The target is a DUF4926 domain-containing protein from Oxalobacteraceae.

Target sequence: MKFEQYDVVRLKGLHMQVRDHADEFNLRLPVAGDVATIVEVYSKPPGYVLECSDRTGITQWLIAFGPDDVELELVE

Starting antibody Fv, numbered sequentially along each chain: VH: EVQLVQSGAEVKKPGESLRISCKGSGYTFTLYSLEWVRQMPGKGLEWMGDISLVLSDTNYSPSFQGHVTISADKSISTAYLQWSSLKASDTAMYYCARFKLRPGSVEQYWGQGTLVTVSS VL: DIVMTQTPLSLPVTPGEPASISCKSSQSLDYGDSDLSYLTWYLQKPGQSPQLLIYWASNRASGVPDRFSGSGSGTDFTLKISRVEAEDVGVYYCQNIKSGVKTFGQGTKLEIK

Computed backbone of the complex, before any changes:
């Protein structure tokens, strides 16, 4: 996997219908430009669980992505 | 288990500097924001500000902007609240807290508090 | 900043009787057109750190007795205790969590009379 657990990443692109993977409890859908953390890395199938929170500690979305579902870059 | 452990009580004089700490354990420090809350003796809770470890930035209540500095050292999972020059009116209990709200759940943890007494 | 105003500031209650605390915000705390509101309630018992009671205006936090209930939307919120018990003594706070400045209400001191 290109990224590791607890990496902070920015979503550069979405390559899937996110609605199909959104939890019914997510406040909004992911958009390009969102900054998220990798809370889990899994291998069956390969992928990442990402969490995007606002600065006040309110999770906007928490979604599992396959490695080809989303284009990510590491945030420094 | 998640814990926020704060540094011990302080007795200081006006004009002195002070830094108090809040160490997080039992969770991944860099995934969360940490906030500071003041409670003056016999008074209510006042939100002072926070630091987002994810976004690497701070935000302050207007009442505290320029009067305190919030910072963190990610390598030791510790947040700080700092004064360059204490005033008697800084006498208060100071809490750190970690808050995470999801649509169907909430997590909140508070430190035990740090009593700061500033007197001549 | 969103100003949070609580009433009453002091609330003497006979054990076993209901209690109601009002919290009003200077701006709407609604999340869009949803029924979710950016409002939390806390109880601070004597000598303790605050503890969360209610989130999203109406959801009880884990371990909070069902005699506590929250309601309201927009700018008007209410915390109710259906039957006050001695362990409920303390100061109750509402808090706005919509803005980047998470302001508290002044607090309501609940006392057994």
């Amino acid at each position: 996997m290109k990224f590791e657990q607890y990496d902070v990443v920015r979503l550069k692109g979405l390559h899937m219908q996110v609605r199909d993977h959104a939890d019914e409890f997510n406040l909004r859908l992911p958009v390009a430009g969102d900054v998220a953390t990798i809370v889990e890395v899994y291998s069956k199938p390969p992928g990442y669980v990402l969490e995007c929170s606002d600065r006040t500690g309110i999770t906007q979305w928490l979604i599992a992505f396959g490695p080809d579902d989303v284009e990510l870059e590491l945030v420094e | 288990e998640v814990q926020l452990v704060q540094s011990g009580a302080e007795v200081k004089k006006p004009g002195e500097s002070l830094r108090i700490s809040c160490k997080g354990s039992g969770y991944t420090f860099t995934l969360y924001s940490l906030e500071w809350v003041r409670q003056m003796p016999g008074k209510g809770l006042e939100w002072m500000g926070d630091i987002s470890l994810v976004l690497s930035d701070t935000n302050y209540s207007p009442s505290f902007q320029g009067h305190v500095t919030i910072s963190a050292d990610k390598s030791i999972s510790t947040a700080y609240l700092q004064w360059s020059s204490l005033k008697a009116s800084d006498t208060a209990m100071y809490y750190c807290a970690r808050f995470k709200l999801r649509p169907g759940s909430v997590e909140q943890y508070w430190g035990q508090g740090t009593l700061v007494t500033v007197s001549s | 900043d969103i100003v949070m105003t609580q009433t009453p500031l002091s609330l003497p209650v006979t054990p076993g009787e209901p209690a109601s605390i009002s919290c009003k915000s200077s701006q709407s705390l609604d999340y869009g057109d949803s029924d979710l509101s950016y409002l939390t309630w806390y109880l601070q018992k004597p000598g303790q750190s605050p503890q969360l009671l209610i989130y999203w205006a109406s959801n009880r936090a884990s371990g909070v007795p069902d005699r506590f209930s929250g309601s309201g939307s927009g700018t008007d919120f209410t915390l109710k205790i259906s039957r006050v018990e001695a362990e409920d003594v303390g100061v109750y706070y509402c808090q706005n969590i919509k803005s980047g400045v998470k302001t508290f209400g002044q607090g309501t001191k609940l006392e057994i009379k």

All structures and outcomes described here are model predictions, and none comes from an experiment.

## Variant 1: position 103

Heavy-chain Pro103, in CDR-H3, rests against target Phe25 and is changed to Val. The variant ranks better and becomes the working design. Val103 keeps the Phe25 contact and also reaches target Asn26 and Leu27, while heavy-chain Ser52 and Asn59 settle against target Arg55. The branched side chain probably covers this largely nonpolar patch more fully than the proline ring.

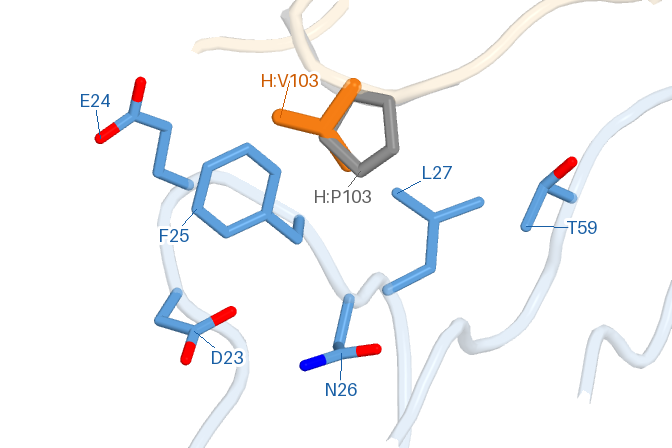
Heavy-chain Pro103 to Val near target Phe25, Asn26 and Leu27, with the old side chain gray, the new one orange and target residues blue. Here and below, any dashes link polar atoms that lie close in one sampled model; the text counts only contacts that most of the models share.

## Variant 2: position 101

The swap is heavy-chain Leu101 to Ala. This CDR-H3 leucine forms backbone hydrogen bonds with target Gly57 and Thr59 and lays its side chain on Ile58. The change is computed to be strongly unfavorable. The backbone bonds survive, but the Ile58 contact disappears, and light-chain Trp56 leaves target Leu27. Backbone pairing appears insufficient without a sizable hydrophobic side chain.

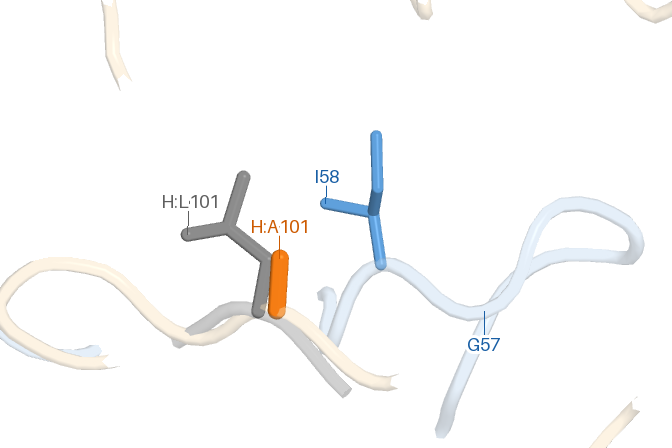
Heavy-chain Leu101 to Ala beside target Gly57 and Ile58.

## Variant 3: positions 100 and 103

Heavy-chain Lys100 to Glu is paired with heavy-chain Val103 to Asn. Lys100 forms a salt bridge with target Glu51 and a hydrogen bond with Ser53, and Val103 covers target Phe25 through Leu27. The pair underperforms badly in silico, and the model finds no reliable binding arrangement. Repulsion from Glu51 and an amide on a nonpolar patch are both plausible causes.

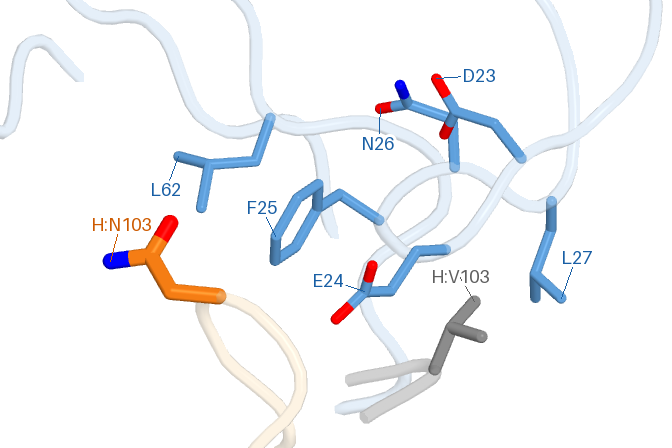
Heavy-chain Val103 to Asn near target Phe25, Asn26 and Leu27, with the variant overlaid on the earlier pose.

## Variant 4: position 33

In CDR-H1, heavy-chain Ser33 hydrogen-bonds to the backbone of target Arg55. Changing it to Asp makes the antibody less likely to bind, by the model. Asp33 only grazes target Asp54 through Gly57, and heavy-chain Asn59 loses Arg55; a new backbone bond between heavy-chain Gly104 and target Glu24 does not compensate. The serine hydroxyl probably serves as a donor, which a carboxylate cannot.

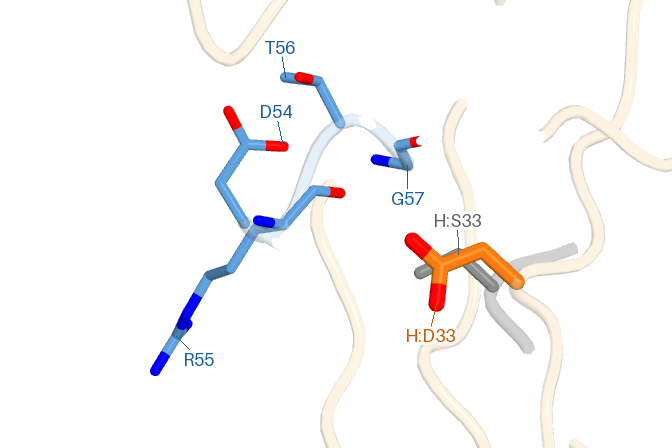
Heavy-chain Ser33 to Asp beside target Asp54, Arg55, Thr56 and Gly57.

## Variant 5: position 100

Heavy-chain Lys100, the partner of target Glu51 and Ser53, becomes Arg. The ranking is essentially unchanged, and the working design keeps Lys. Arg100 preserves the salt bridge but drops the Ser53 bond, while heavy-chain Thr58 gains a backbone hydrogen bond to target Arg55 and heavy-chain Phe99 meets target Gly57. Positive charge seems to matter more than which residue supplies it.

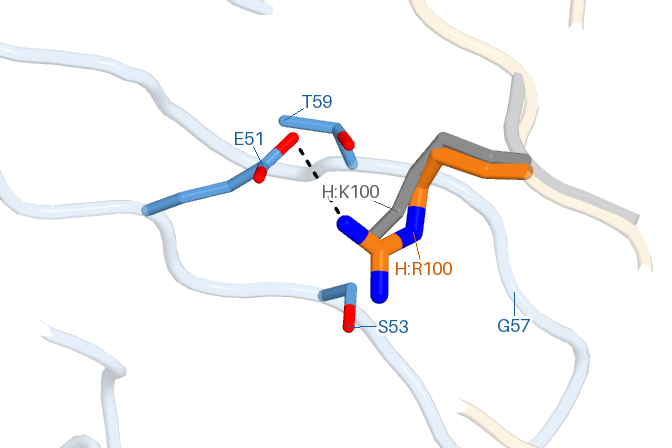
Heavy-chain Lys100 to Arg near target Glu51 and Ser53.

## Variant 6: position 36

Light-chain Leu36, in CDR-L1, only brushes target Leu27 and is replaced with Gly. The variant ranks far worse. Gly36 makes no persistent target contact, but so marginal a loss hardly explains the outcome. The leucine may help shape its own loop, which glycine would loosen.

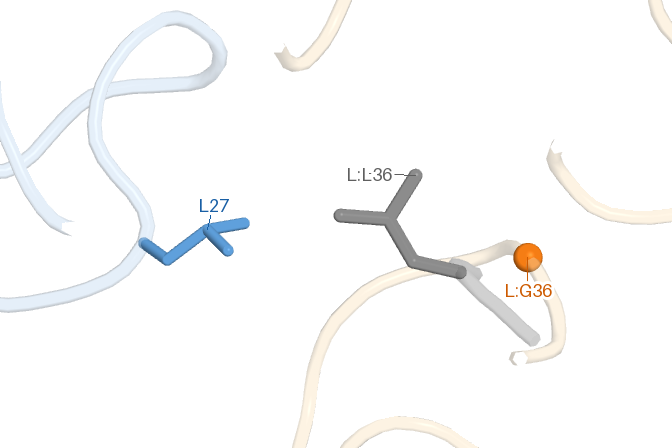
Light-chain Leu36 to Gly near target Leu27.

## Variant 7: positions 99 and 100

This variant combines heavy-chain Phe99 to Gln with heavy-chain Lys100 to His. Phe99 skims target Thr56, Gly57 and Ile58, while Lys100 engages target Glu51 and Ser53. By the model, binding becomes much less likely, and no dependable pose emerges. Histidine is shorter than lysine and mostly neutral, and glutamine lacks the aromatic ring, so either swap could be responsible.

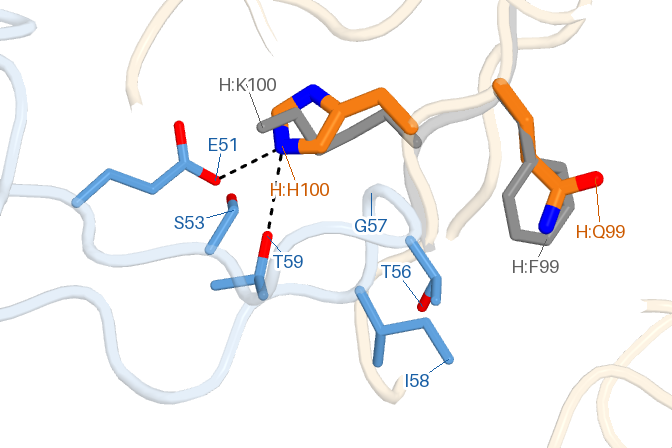
Heavy-chain Phe99 to Gln and Lys100 to His near target Glu51, Ser53 and Thr56 through Thr59.

## Variant 8: positions 28 and 56

Heavy-chain Thr28 to Leu accompanies light-chain Trp56 to Val. Thr28, in CDR-H1, touches target Tyr6, and Trp56, in CDR-L2, spans target Leu27 and Ile58. Together the swaps are computed to be unfavorable. Leu28 retains Tyr6, but Val56 has no lasting target contact. Light-chain Tyr31 also loses its hydrogen bond to target Leu27, and heavy-chain Ser52 and Leu55 leave target Arg55. Removal of the large indole is a plausible cause, although neither swap is tested alone.

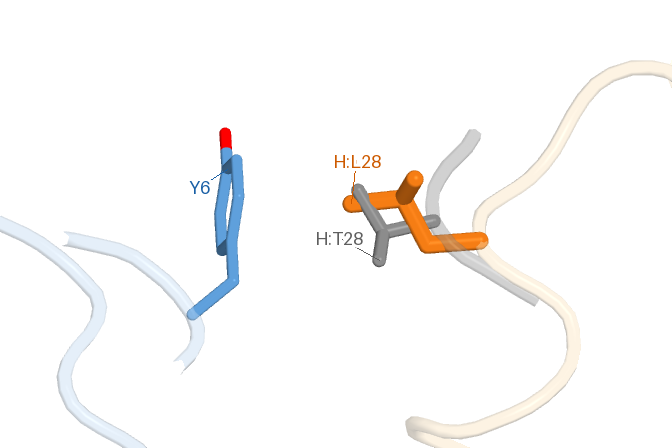
Heavy-chain Thr28 to Leu beside target Tyr6.

## Variant 9: position 99

Heavy-chain Phe99, in light contact with target Thr56 through Ile58, is changed to Asn. This variant underperforms by a wide margin in silico and cannot be placed on the target with confidence. The ring's slight contacts do not account for this, so it may instead support CDR-H3. That reading also fits the glutamine in variant 7.

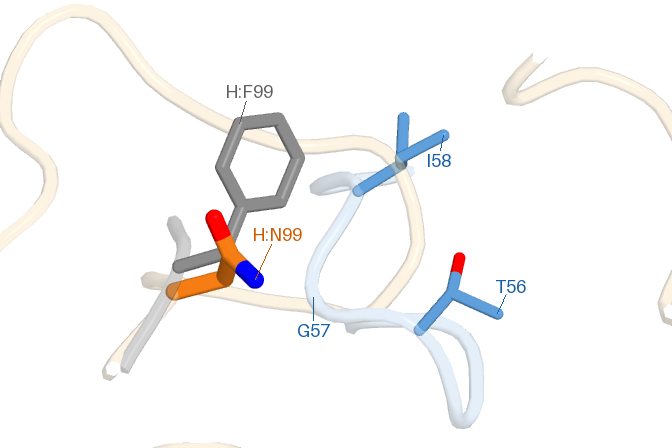
Heavy-chain Phe99 to Asn near target Thr56, Gly57 and Ile58, with the variant overlaid on the earlier pose.

## Variant 10: positions 103 and 31

The swaps are heavy-chain Val103 to Pro and light-chain Tyr31 to Phe. Val103 covers target Phe25 through Leu27, while Tyr31, in CDR-L1, leans on Leu27 and hydrogen-bonds to its backbone. The combination ranks far worse. Pro103 misses Asn26, and Phe31 still touches Leu27 but has no hydroxyl for the bond. Variant 1 already favors Val over Pro, and the missing hydroxyl may add to the penalty.

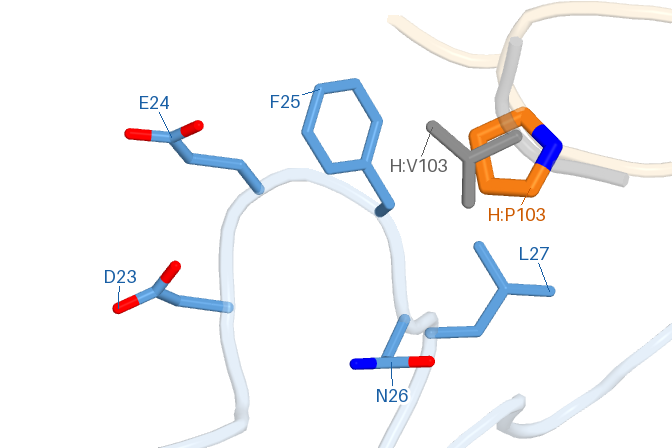
Heavy-chain Val103 to Pro near target Phe25, Asn26 and Leu27.

## Variant 11: positions 54 and 101

Heavy-chain Val54 to Ala is combined with heavy-chain Leu101 to Asn. Val54, in CDR-H2, sits on target Val8 and Thr37, and Leu101 covers target Ile58 while pairing with the adjacent backbone. The modelled effect is strongly unfavorable, leaving no credible pose. Both swaps remove hydrophobic surface. Variant 2 suggests that losing Leu101 could suffice, but the share due to Ala54 is unknown.

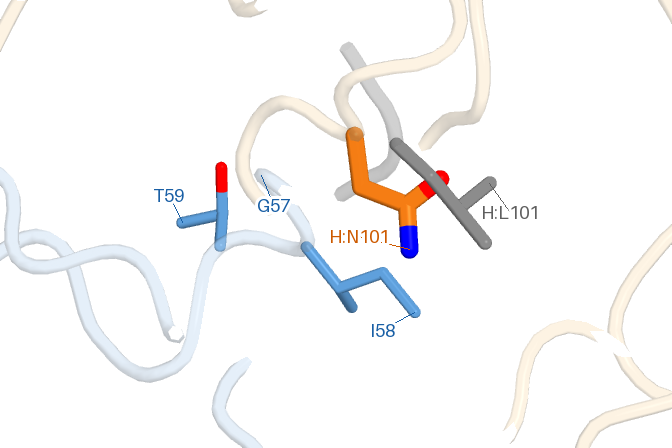
Heavy-chain Leu101 to Asn beside target Gly57, Ile58 and Thr59.

## Variant 12: position 36

Light-chain Leu36, at the fringe of target Leu27, becomes Val. The antibody is much less likely to bind, by the model. Val36 holds no stable target contact, and heavy-chain Ser52 comes away from target Arg55. As with glycine, the contacts explain little; leucine's length or shape may be needed within CDR-L1, since hydrophobicity alone is not enough.

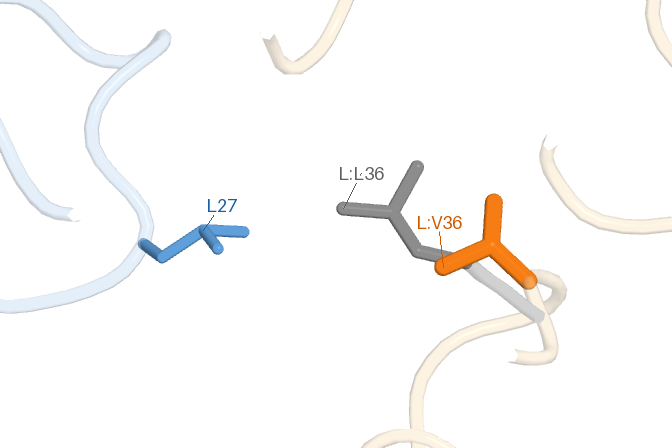
Light-chain Leu36 to Val near target Leu27.

## Variant 13: positions 38 and 100

Two light-chain swaps are made, Tyr38 to Trp and Gly100 to Val. Tyr38, in CDR-L1, lies against target Ile58, and Gly100, in CDR-L3, just reaches target Thr56. The variant ranks far below the working design, with no trustworthy placement on the target. Both swaps add bulk beside the same target loop, so crowding is plausible, but their effects cannot be separated.

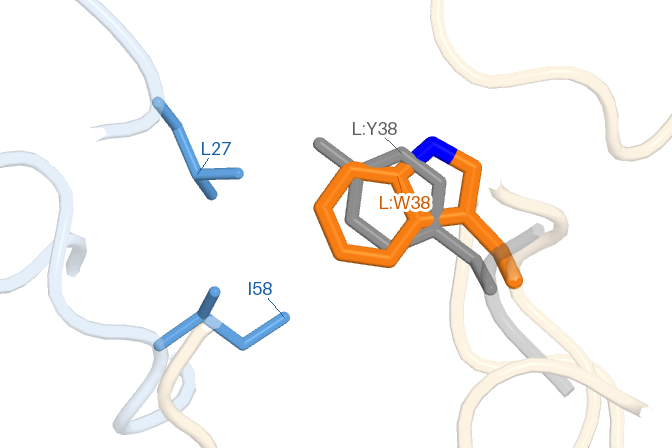
Light-chain Tyr38 to Trp near target Leu27 and Ile58.

## Variant 14: position 57

Heavy-chain Asp57, in CDR-H2, forms a salt bridge with target Arg55 and is replaced with Leu. The variant underperforms in silico. Leu57 lies against the arginine but offers it no countercharge, which probably accounts for the decline.

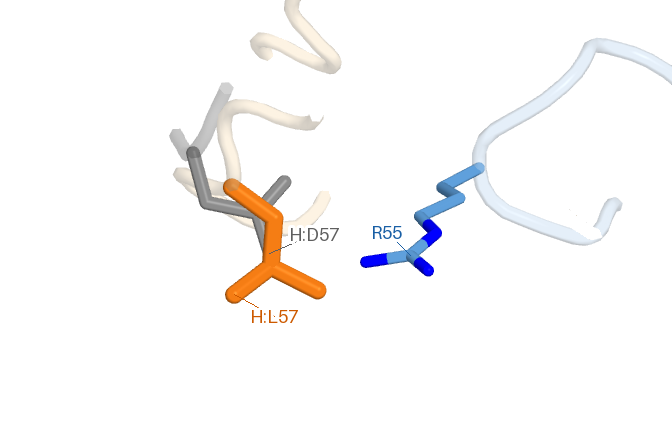
Heavy-chain Asp57 to Leu beside target Arg55.

## Variant 15: positions 31 and 57

Heavy-chain Leu31 to Ile is paired with heavy-chain Asp57 to Glu. Leu31, in CDR-H1, contacts target Tyr6 and Thr37, and Asp57 is salt-bridged to target Arg55. The pair outperforms the working design in silico and takes its place. Ile31 keeps both contacts, and Glu57 lies along Arg55 without a defined salt bridge. Heavy-chain Asp50 adds close packing to its own bridge with Arg55, while light-chain Trp56 loses target Ile58. Unlike leucine, Glu57 keeps a negative charge near the arginine, which may explain why it is tolerated. The gain cannot be assigned to either swap.

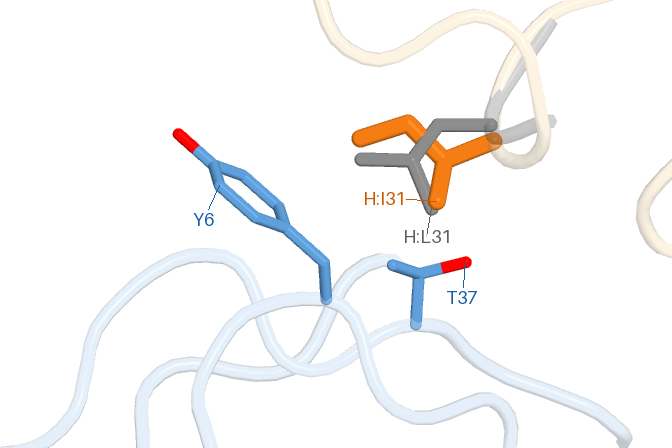
Heavy-chain Leu31 to Ile beside target Tyr6 and Thr37.

## Variant 16: position 54

Heavy-chain Val54, resting on target Val8, is changed to Thr. The swap is computed to be unfavorable. Thr54 still touches Val8, but heavy-chain Asp50 loses its close packing with target Arg55. Because threonine nearly matches valine in shape, the likely cost is a hydroxyl facing a nonpolar surface.

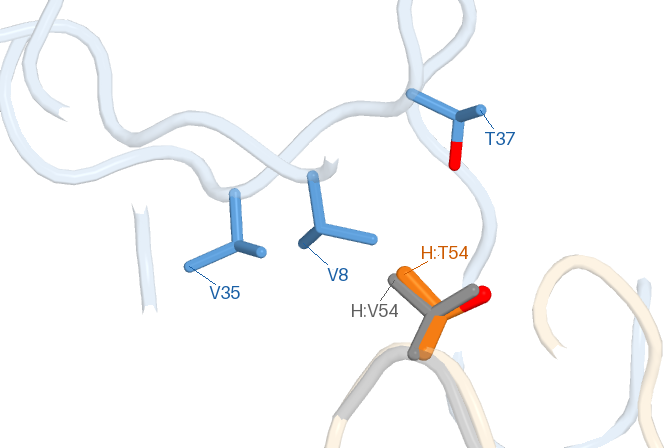
Heavy-chain Val54 to Thr near target Val8, Val35 and Thr37.

## Variant 17: position 31

Heavy-chain Ile31, which contacts target Tyr6 and Thr37, becomes Asn. The resulting design ranks worse. Asn31 touches the same residues, so the difference is probably chemical: an amide is costlier to bury against these strands than leucine or isoleucine.

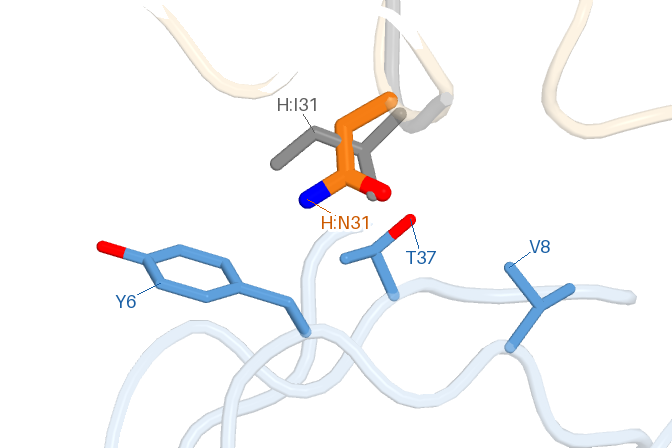
Heavy-chain Ile31 to Asn near target Tyr6, Val8 and Thr37.

## Variant 18: position 50

The swap is heavy-chain Asp50 to Lys. This CDR-H2 aspartate sits tightly against target Arg55 and forms a salt bridge with it. The model rates the variant far less likely to bind and settles on no clear pose. Charge reversal probably turns attraction to Arg55 into repulsion, with a longer side chain to accommodate as well.

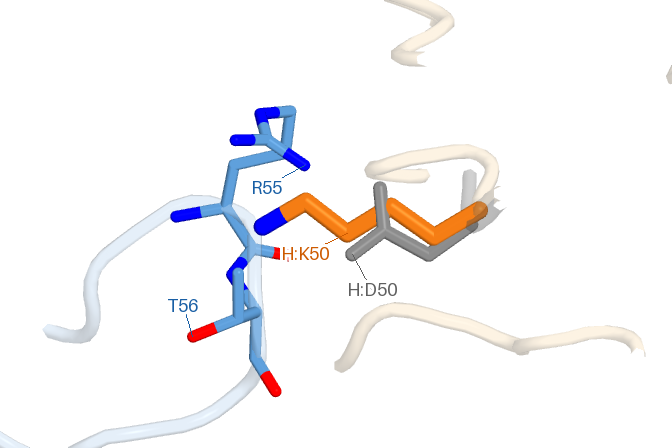
Heavy-chain Asp50 to Lys near target Arg55 and Thr56, with the variant overlaid on the earlier pose.

## Final design and target preferences

The best design is variant 15, carrying heavy-chain Leu31 to Ile, Asp57 to Glu and Pro103 to Val. It ranks far better than the starting antibody, and its interface is predicted with moderate confidence.

Final sequence: VH: EVQLVQSGAEVKKPGESLRISCKGSGYTFTIYSLEWVRQMPGKGLEWMGDISLVLSETNYSPSFQGHVTISADKSISTAYLQWSSLKASDTAMYYCARFKLRVGSVEQYWGQGTLVTVSS VL: DIVMTQTPLSLPVTPGEPASISCKSSQSLDYGDSDLSYLTWYLQKPGQSPQLLIYWASNRASGVPDRFSGSGSGTDFTLKISRVEAEDVGVYYCQNIKSGVKTFGQGTKLEIK

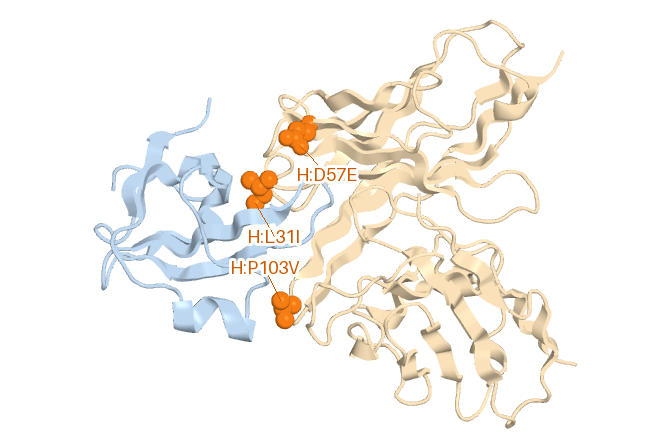
The final complex, with the target pale blue, the binder pale orange and side chains that differ from the start shown as orange spheres.

The predictions favor complementary charge at two sites. Target Arg55 is best met by heavy-chain Asp50, an acidic residue at position 57 and the Ser33 hydroxyl at its backbone. Target Glu51 calls for Lys or Arg at heavy-chain position 100 and is also bridged by heavy-chain Arg102, which is never varied.

Elsewhere the model prefers hydrophobic side chains: heavy-chain Leu101 on target Ile58, Val103 across target Phe25 through Leu27, and Ile31 and Val54 on the strands bearing target Tyr6, Val8 and Thr37. Light-chain Tyr31, Tyr38 and Trp56 add aromatic cover over target Leu27 and Ile58, though each is changed only alongside another swap.

The predictions disfavor reversing the paired charges, putting polar groups on the hydrophobic patches and shortening heavy-chain Leu101. They also favor keeping heavy-chain Phe99 and light-chain Leu36, which make little target contact but may hold their loops in shape.